Side-chain replacements in an antibody Fv against a DUF2622 protein

The target is a DUF2622 domain-containing protein from Morganellaceae: MSEYLVRVEIYDASIEDYEFLHNAMSGIGMYKSLHIQGLDLKALPDGTYFGASLLTAIALRDRVLAISRPLSSDEPSIFVAQVSDWASCLHSLN

The starting Fv has heavy (HC) and light (LC) chains, each numbered sequentially: VH: QVQLVQSGAEVKKPGASVKVSCKASGYTFTDDFIHWVRQAPGQGLEWMGYIDPLEGNTKYAQNFQDRVTMTRDTSISTAYMELSRLRSDDTAVYYCARGSISGTGYAMDYWGQGTTVTVSS VL: DIVMSQSPSSLSASVGDRVTITCKSSQSITLRYLGKNVLAWYQQKPGKSPKLLIYWADKLESGVPDRFSGSGSGTDFTLTISSLQPEDFATYYCQQSFNLFTFGQGTKLEIK

Folding the sequences together gives this model.
């Protein structure tokens, strides 16, 4: 099981389209906020998701594309990276 | 109501192959993984592998890798497991199970009823 | 391969007892960044398919009675039944999904 960071940009999307995107991304195990080591829930930057998956990076990208393409006026911009190290300064959602 | 319905019991001779089917309903078949798990009489559960039905990608347990093939037909929401070069110690109940992509760590949340495969000379 | 070792292999207990079953992995099954433990617990009654009880080590599956709970971290995990009921007679399996999938050998629970 691998841990991934996903960045998605969609174009000309409404607030409702972004809410749909977040819900659909959670349906594939990719979340816009995190509990870091039992700490408060932290928000990732806009359009950024993190999660664990058995999918390959290519298979994960393809699912993200299927989710995001109907929500975007142009082809979505998608970047998927398997994480080997990270550091963050994130805002709490509490 | 998620259901996984498996094909019926099989009796095989050593050296033959068996192909077990698993028909899914009550959810979008290509959204989640299908696992295959077997249980020999009086024994524990043994994971055999999984398939991602969307792309057809598979992972197999090492001790099955040279004898097992997992496939699917998305048009009828059905997964298949074929085990070749059967031996008497392949006698077991074979289960399919759904591994949810969403949120559960791919835990096997729904199971088929099991298919008894008997291998005897 | 990650080996999952359960203890005890079998036990007998009375209705109303608190029962604890342990599961140890040969290496950590904690995700490095999410900090989640990729461990599930299953119940199997004779002649039946397994049933998911617990996922992420401590999350109760929908429809499972709240007398079942899971705990642990890293390599050491515990399934607890707080007040044993007659219908809890079964074999219990732990399973990791950190690297491929491996089941523990099972723990048979008999009701006295």
């Amino acid at each position: 099981m691998s841990e991934y960071l996903v960045r998605v940009e969609i174009y000309d999307a409404s607030i409702e389209d972004y809410e749909f995107l977040h819900n659909a991304m959670s349906g594939i195990g990719m979340y816009k906020s995190l509990h870091i080591q039992g700490l408060d829930l932290k928000a990732l930057p806009d359009g950024t998701y993190f999660g664990a998956s058995l999918l390959t990076a290519i298979a994960l990208r393809d699912r993200v594309l299927a989710i995001s393409r109907p929500l975007s006026s142009d082809e979505p911009s998608i970047f998927v990276a398997q994480v080997s190290d990270w550091a963050s300064c994130l805002h709490s959602l509490n | 109501q998620v259901q996984l319905v498996q094909s019926g019991a099989e009796v095989k001779k050593p050296g033959a192959s068996v192909k077990v089917s698993c028909k899914a309903s009550g959810y979008t078949f290509t959204d989640d993984f299908i696992h295959w798990v077997r249980q020999a009489p009086g024994q524990g559960l043994e994971w055999m592998g999984y398939i991602d039905p969307l792309e057809g990608n598979t992972k197999y347990a090492q001790n099955f890798q040279d004898r097992v093939t997992m496939t699917r037909d998305t048009s009828i929401s059905t997964a298949y497991m074929e085990l070749s070069r059967l031996r008497s110690d392949d006698t077991a109940v074979y289960y399919c199970a759904r591994g949810s992509i969403s949120g559960t760590g791919y835990a096997m949340d729904y199971w088929g009823q099991g298919t008894t495969v008997t291998v005897s000379s | 391969d990650i080996v999952m070792s359960q203890s005890p292999s079998s036990l007998s207990a009375s209705v109303g007892d608190r029962v604890t079953i342990t599961c140890k992995s040969s290496q950590s099954i904690t995700l490095r960044y999410l900090g989640k433990n990729v461990l599930a617990w299953y119940q199997q009654k004779p002649g039946k398919s397994p049933k998911l009880l617990i996922y992420w080590a401590d999350k109760l599956e929908s429809g499972v009675p709240d007398r079942f709970s899971g705990s642990g971290s890293g390599t050491d995990f515990t399934l607890t039944i707080s007040s044993l009921q007659p219908e809890d007679f079964a074999t219990y399996y732990c399973q990791q999904s950190f690297n491929l999938f491996t089941f523990g050998q099972g723990t048979k629970l008999e009701i006295k």

All structures here, and all gains, losses and neutral results, are computed estimates rather than measurements.

The first step makes the replacement HC D31Y in CDR-H1, and predicted binding is essentially unchanged. Aspartate and tyrosine alike only graze target R63, so the ring seems to find no useful surface. The starting Fv remains the working design.

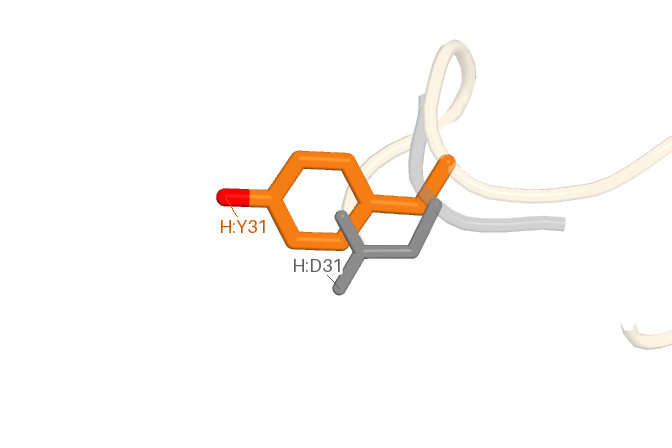
HC D31Y is shown with the old side chain gray and the new one orange; target residues, otherwise blue, are too distant to appear. In every panel, a dashed line is a polar contact in that particular model; only those that persist from model to model count as bonds in the text.

Next come LC L34R in CDR-L1 and LC F98Y in CDR-L3, and the modelled interaction gets weaker. The leucine rests against target F50, G51 and A52, while the phenylalanine's backbone hydrogen-bonds to that of target M1. The variant cannot be placed reliably, so a mismatch between arginine and the nonpolar patch is only a conjecture. Neither replacement is kept.

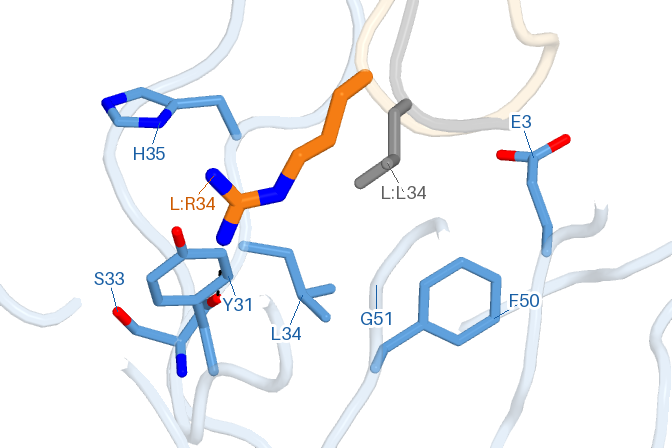
LC L34R is shown with target E3, Y31, H35, F50 and G51.

With LC L31I and LC Y33I, predicted binding is greatly reduced. LC L31 contacts target M1 and E3, while LC Y33 lies against target E3, F50 and V83 through W86, hydrogen-bonding to the backbone of S84 and D85. The variant's pose is uncertain. Losing the broad ring is a plausible cause, though the replacements are not separated, and both are dropped.

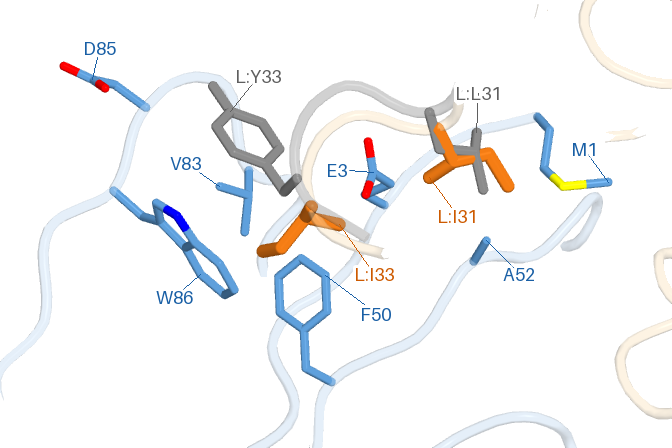
LC Y33I and LC L31I are overlaid on the earlier pose, near target M1, E3, F50 and W86.

Combining HC L54M in CDR-H2 with LC S97P leaves predicted binding about the same. Methionine leans on target R63 as leucine does, and proline stays marginal near target M1 and L54. HC Y106 trades hydrogen bonds with target S53 and L54 for one with the A52 backbone, so gains and losses may cancel. The pair is not adopted.

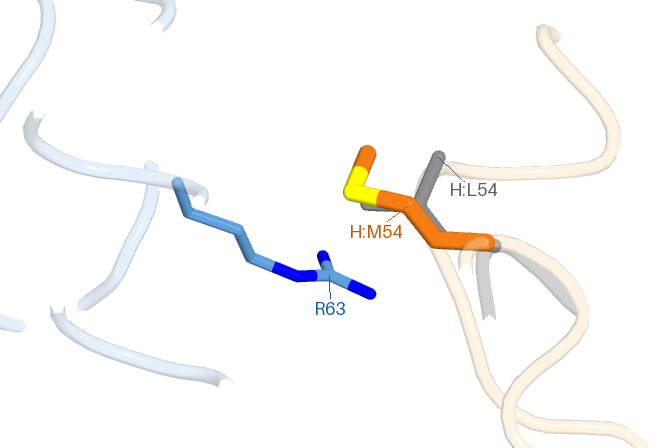
HC L54M is shown beside target R63.

HC L54D is predicted to stabilize the complex. Where leucine merely rests against target R63, aspartate forms a salt bridge. Complementing the arginine's charge, which neither leucine nor methionine can do, is the likely benefit. HC D54 enters the working design.

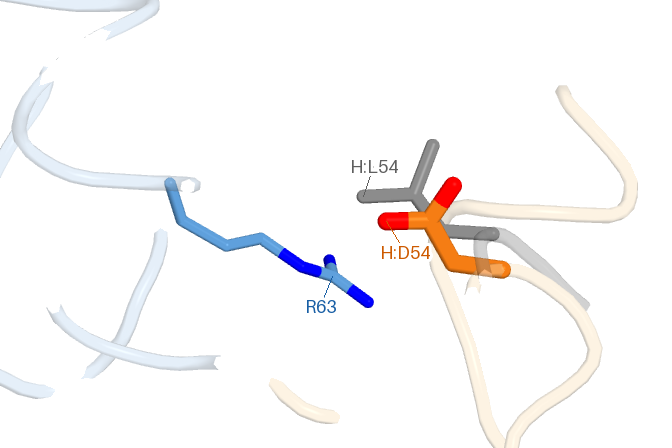
HC L54D is shown beside target R63.

With HC I101D in CDR-H3, the modelled interface improves. The isoleucine's contact with target L55 gives way to a glancing approach to target G27, and HC Y50 gains a hydrogen bond to the target L54 backbone. The aspartate's own contacts do not explain the gain, which may be indirect. It is carried forward.

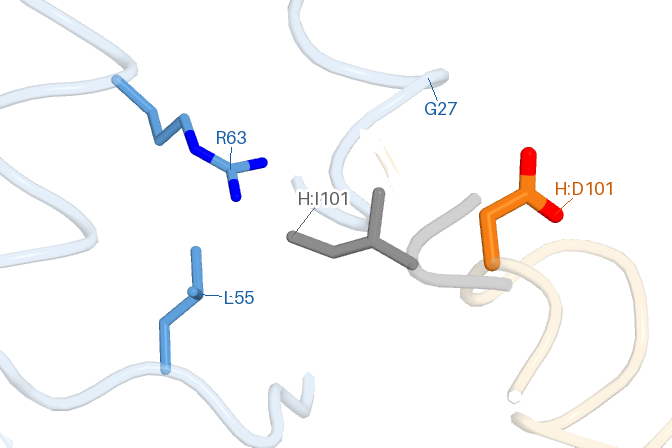
HC I101D is shown with target G27, L55 and R63.

The pairing of LC L34F and LC S97G underperforms badly in silico. In the working design's current model, LC L34 only skirts target Y31 and H35. Phenylalanine settles against target Y31, F50 and G51, while glycine, like serine, hardly reaches target M1. However, the HC D54 salt bridge disappears, as does the hold of LC R32 on target W86. Local packing apparently costs more elsewhere, and the pair is discarded.

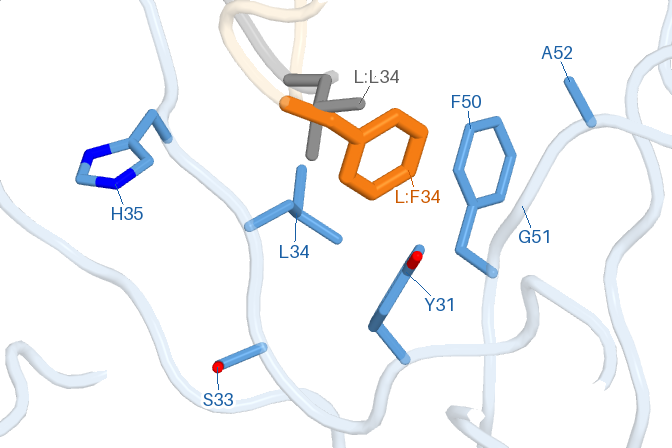
LC L34F is shown with target Y31, H35, F50 and G51.

When HC E55T and HC Y106F are made together, the modelled interaction gets stronger. Threonine only brushes target A59, but it removes a negative charge close to target D62. Phenylalanine gives up tyrosine's hydrogen bond to the target A52 backbone and lies against target M1, A52, S53 and L54. Relief of repulsion, ring packing or both could be responsible. Both replacements join the working design.

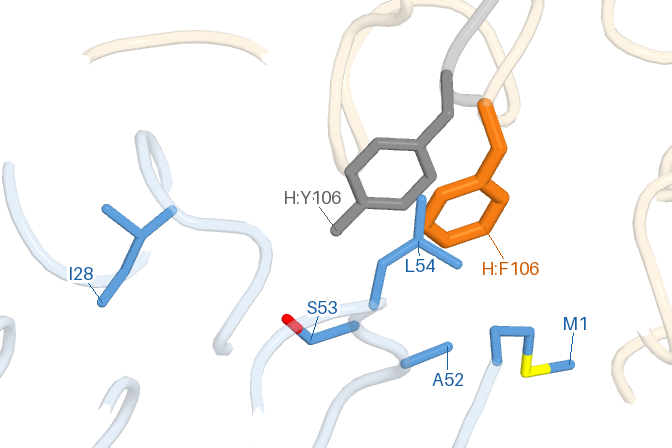
HC Y106F is shown with target M1, A52, S53 and L54.

The next step combines HC Y50F with HC D101K, and the modelled interface deteriorates sharply. Phenylalanine still touches target L54 but lacks the hydroxyl to bond with its backbone. HC D101 by now hydrogen-bonds to target S53 and the L54 backbone; lysine retains a backbone bond, loses the S53 bond and brings positive charge near target R63. Either change could hurt, and neither is retained.

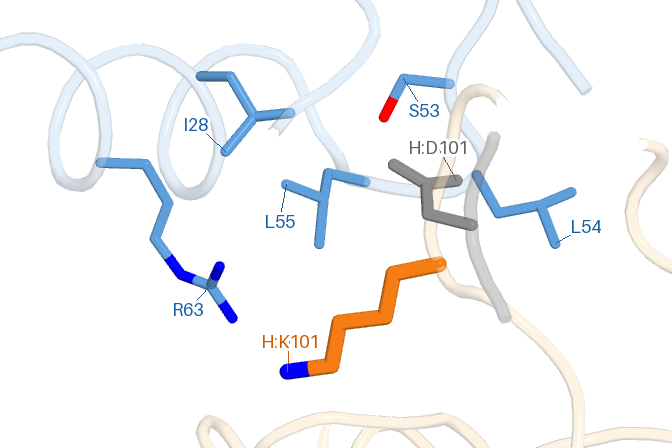
HC D101K is shown with target S53, L54, L55 and R63.

HC D101I with LC L34Q is predicted to destabilize the complex substantially. Isoleucine exchanges the aspartate's hydrogen bonds for contact with target L55, and glutamine sits more loosely by target Y31 than leucine does. HC Y50 also loses its packing against target L54. The result agrees with the earlier preference for aspartate, although glutamine may share the blame. The working design stands.

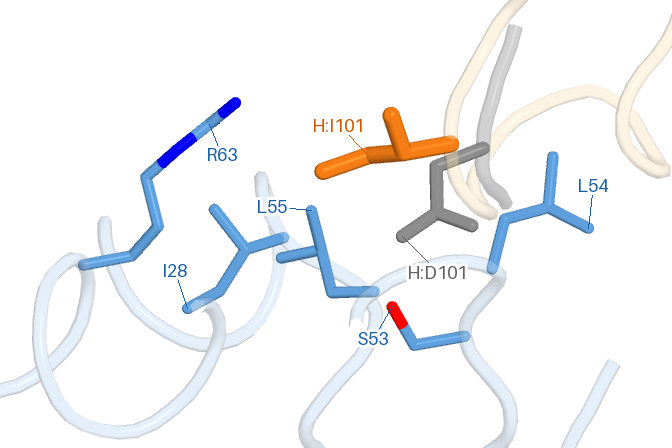
HC D101I is shown with target S53, L54, L55 and R63.

After LC L31R, the modelled interaction gets much weaker. Arginine trades leucine's contact with target M1 for a salt bridge to target E3, while LC R32 and LC G35 lose their hydrogen bonds to the backbones of target W86 and H35, respectively. The new charge pair seems unable to repay the disturbance to its loop, so leucine stays.

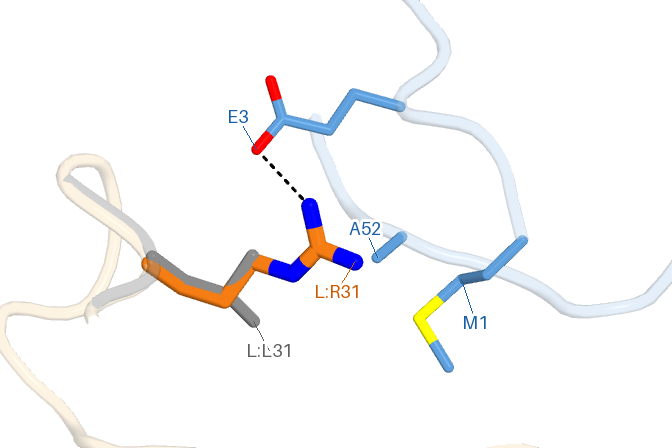
LC L31R is shown with target M1, E3 and A52.

HC T30W leaves predicted binding effectively unchanged. The backbone hydrogen bond from this position to target R63 is lost, and tryptophan makes only passing contact there. That bond therefore appears to contribute little. The working design keeps threonine.

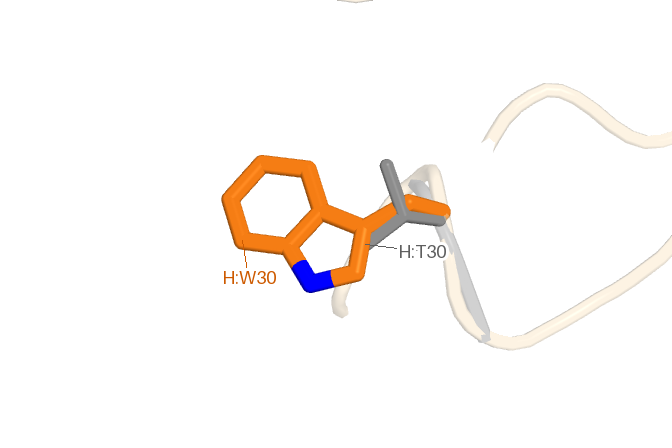
HC T30W is shown with no target residue near enough to draw.

With LC Y33F and LC F98E, predicted binding is reduced. LC Y33 now nestles among target Y31, L34, F50, G51, A52 and W86, bonding to the backbones of H35 and A52. Phenylalanine instead lies by target E3, F50 and V83 through W86, much as tyrosine does in the starting model. Glutamate largely gives up the contact of LC F98 with target M1. The shifted loop or the poorer cover of M1 may be responsible, and both replacements are set aside.

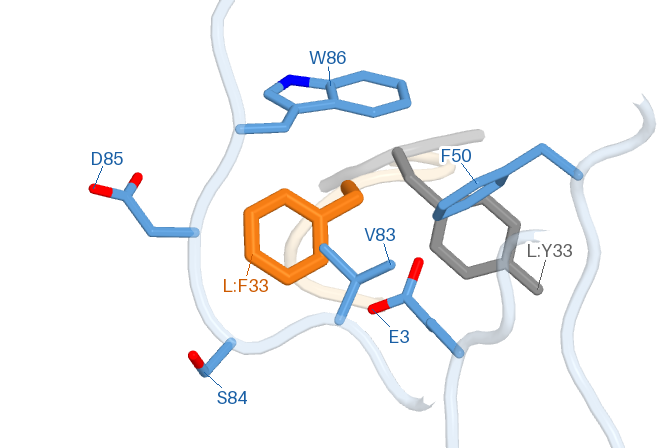
LC Y33F is shown with the old binder overlaid on the new pose, near target E3, F50 and V83 through W86.

A variant carrying HC F106L and LC F98N underperforms in silico by a wide margin. Leucine reaches target M1 and L54 but no longer A52 and S53, and asparagine scarcely meets M1. Removing both rings probably leaves this patch poorly covered, so the phenylalanines remain.

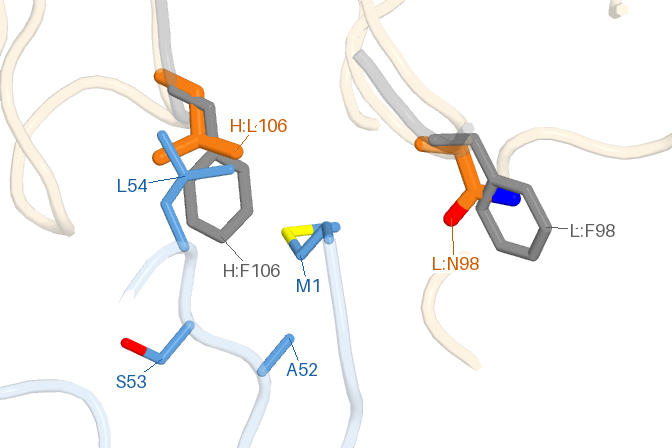
HC F106L and LC F98N are shown with target M1, A52, S53 and L54.

With HC Y50G, the modelled interface deteriorates severely. Glycine supplies neither the packing against target L54 nor the hydrogen bond to its backbone. HC F33 also parts from target L55, and HC D101 from target S53, suggesting that the tyrosine supports its neighbours. The replacement is rejected.

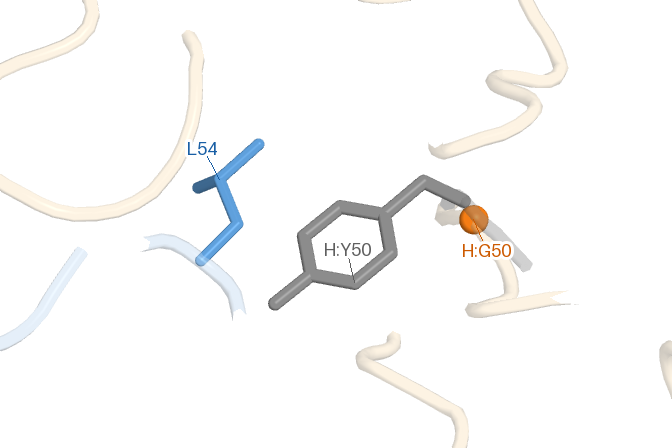
HC Y50G is shown beside target L54.

Together, HC D52Y and HC F106L are predicted to destabilize the complex greatly. Unlike the loosely placed aspartate, tyrosine contacts target L55 and hydrogen-bonds to target R63, but the HC D54 salt bridge is lost. Leucine again misses target A52 and S53. Competition for the arginine and thinner packing may both matter, and neither replacement is kept.

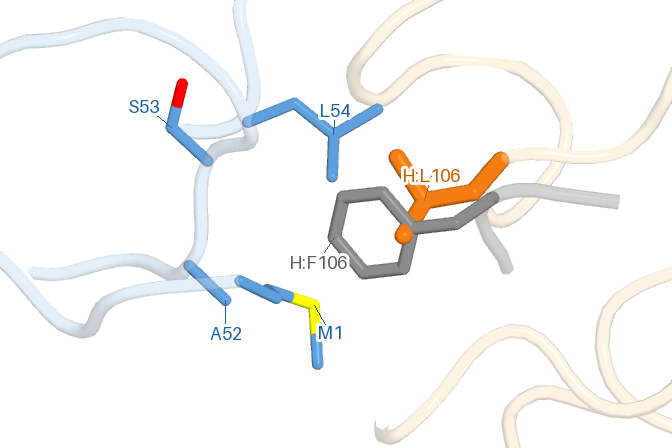
HC F106L is shown with target M1, A52, S53 and L54.

The best design carries HC L54D, E55T, I101D and Y106F with an unaltered LC, has a confidently modelled interface, and far outperforms the starting Fv in silico: VH: QVQLVQSGAEVKKPGASVKVSCKASGYTFTDDFIHWVRQAPGQGLEWMGYIDPDTGNTKYAQNFQDRVTMTRDTSISTAYMELSRLRSDDTAVYYCARGSDSGTGFAMDYWGQGTTVTVSS VL: DIVMSQSPSSLSASVGDRVTITCKSSQSITLRYLGKNVLAWYQQKPGKSPKLLIYWADKLESGVPDRFSGSGSGTDFTLTISSLQPEDFATYYCQQSFNLFTFGQGTKLEIK

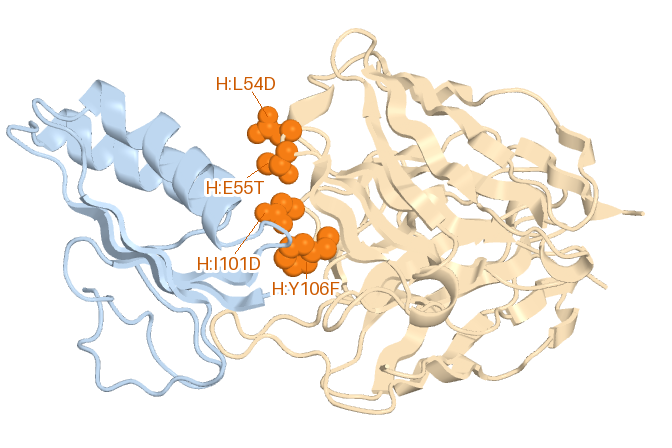
The final complex is shown with the target pale blue, the binder pale orange and the replaced side chains as orange spheres.

The predictions favor a binder that surrounds target M1 and A52 through L55 with aromatic side chains: HC F33, Y50 and F106, and LC F98 and F101. Of these, only HC Y50 is shown to matter by a lone replacement, and it offers both a ring and a hydrogen bond. They also favor aspartate at HC 54, to pair with target R63, and at HC 101, where it can bond to target S53 and the L54 backbone. A small neutral residue at HC 55 appears to suit the neighbourhood of target D62, although it is tested only alongside HC Y106F.

In CDR-L1, the models prefer leucines at LC 31 and 34, with LC Y33 among the target's aromatic residues and LC R32 and G35 bonded to its backbone. HC 30 and 31 accept large rings without benefit. The changes to avoid, as far as the predictions go, are removing the central rings, placing like charges near target D62 or R63, and adding long or bulky side chains whose new contacts displace established ones.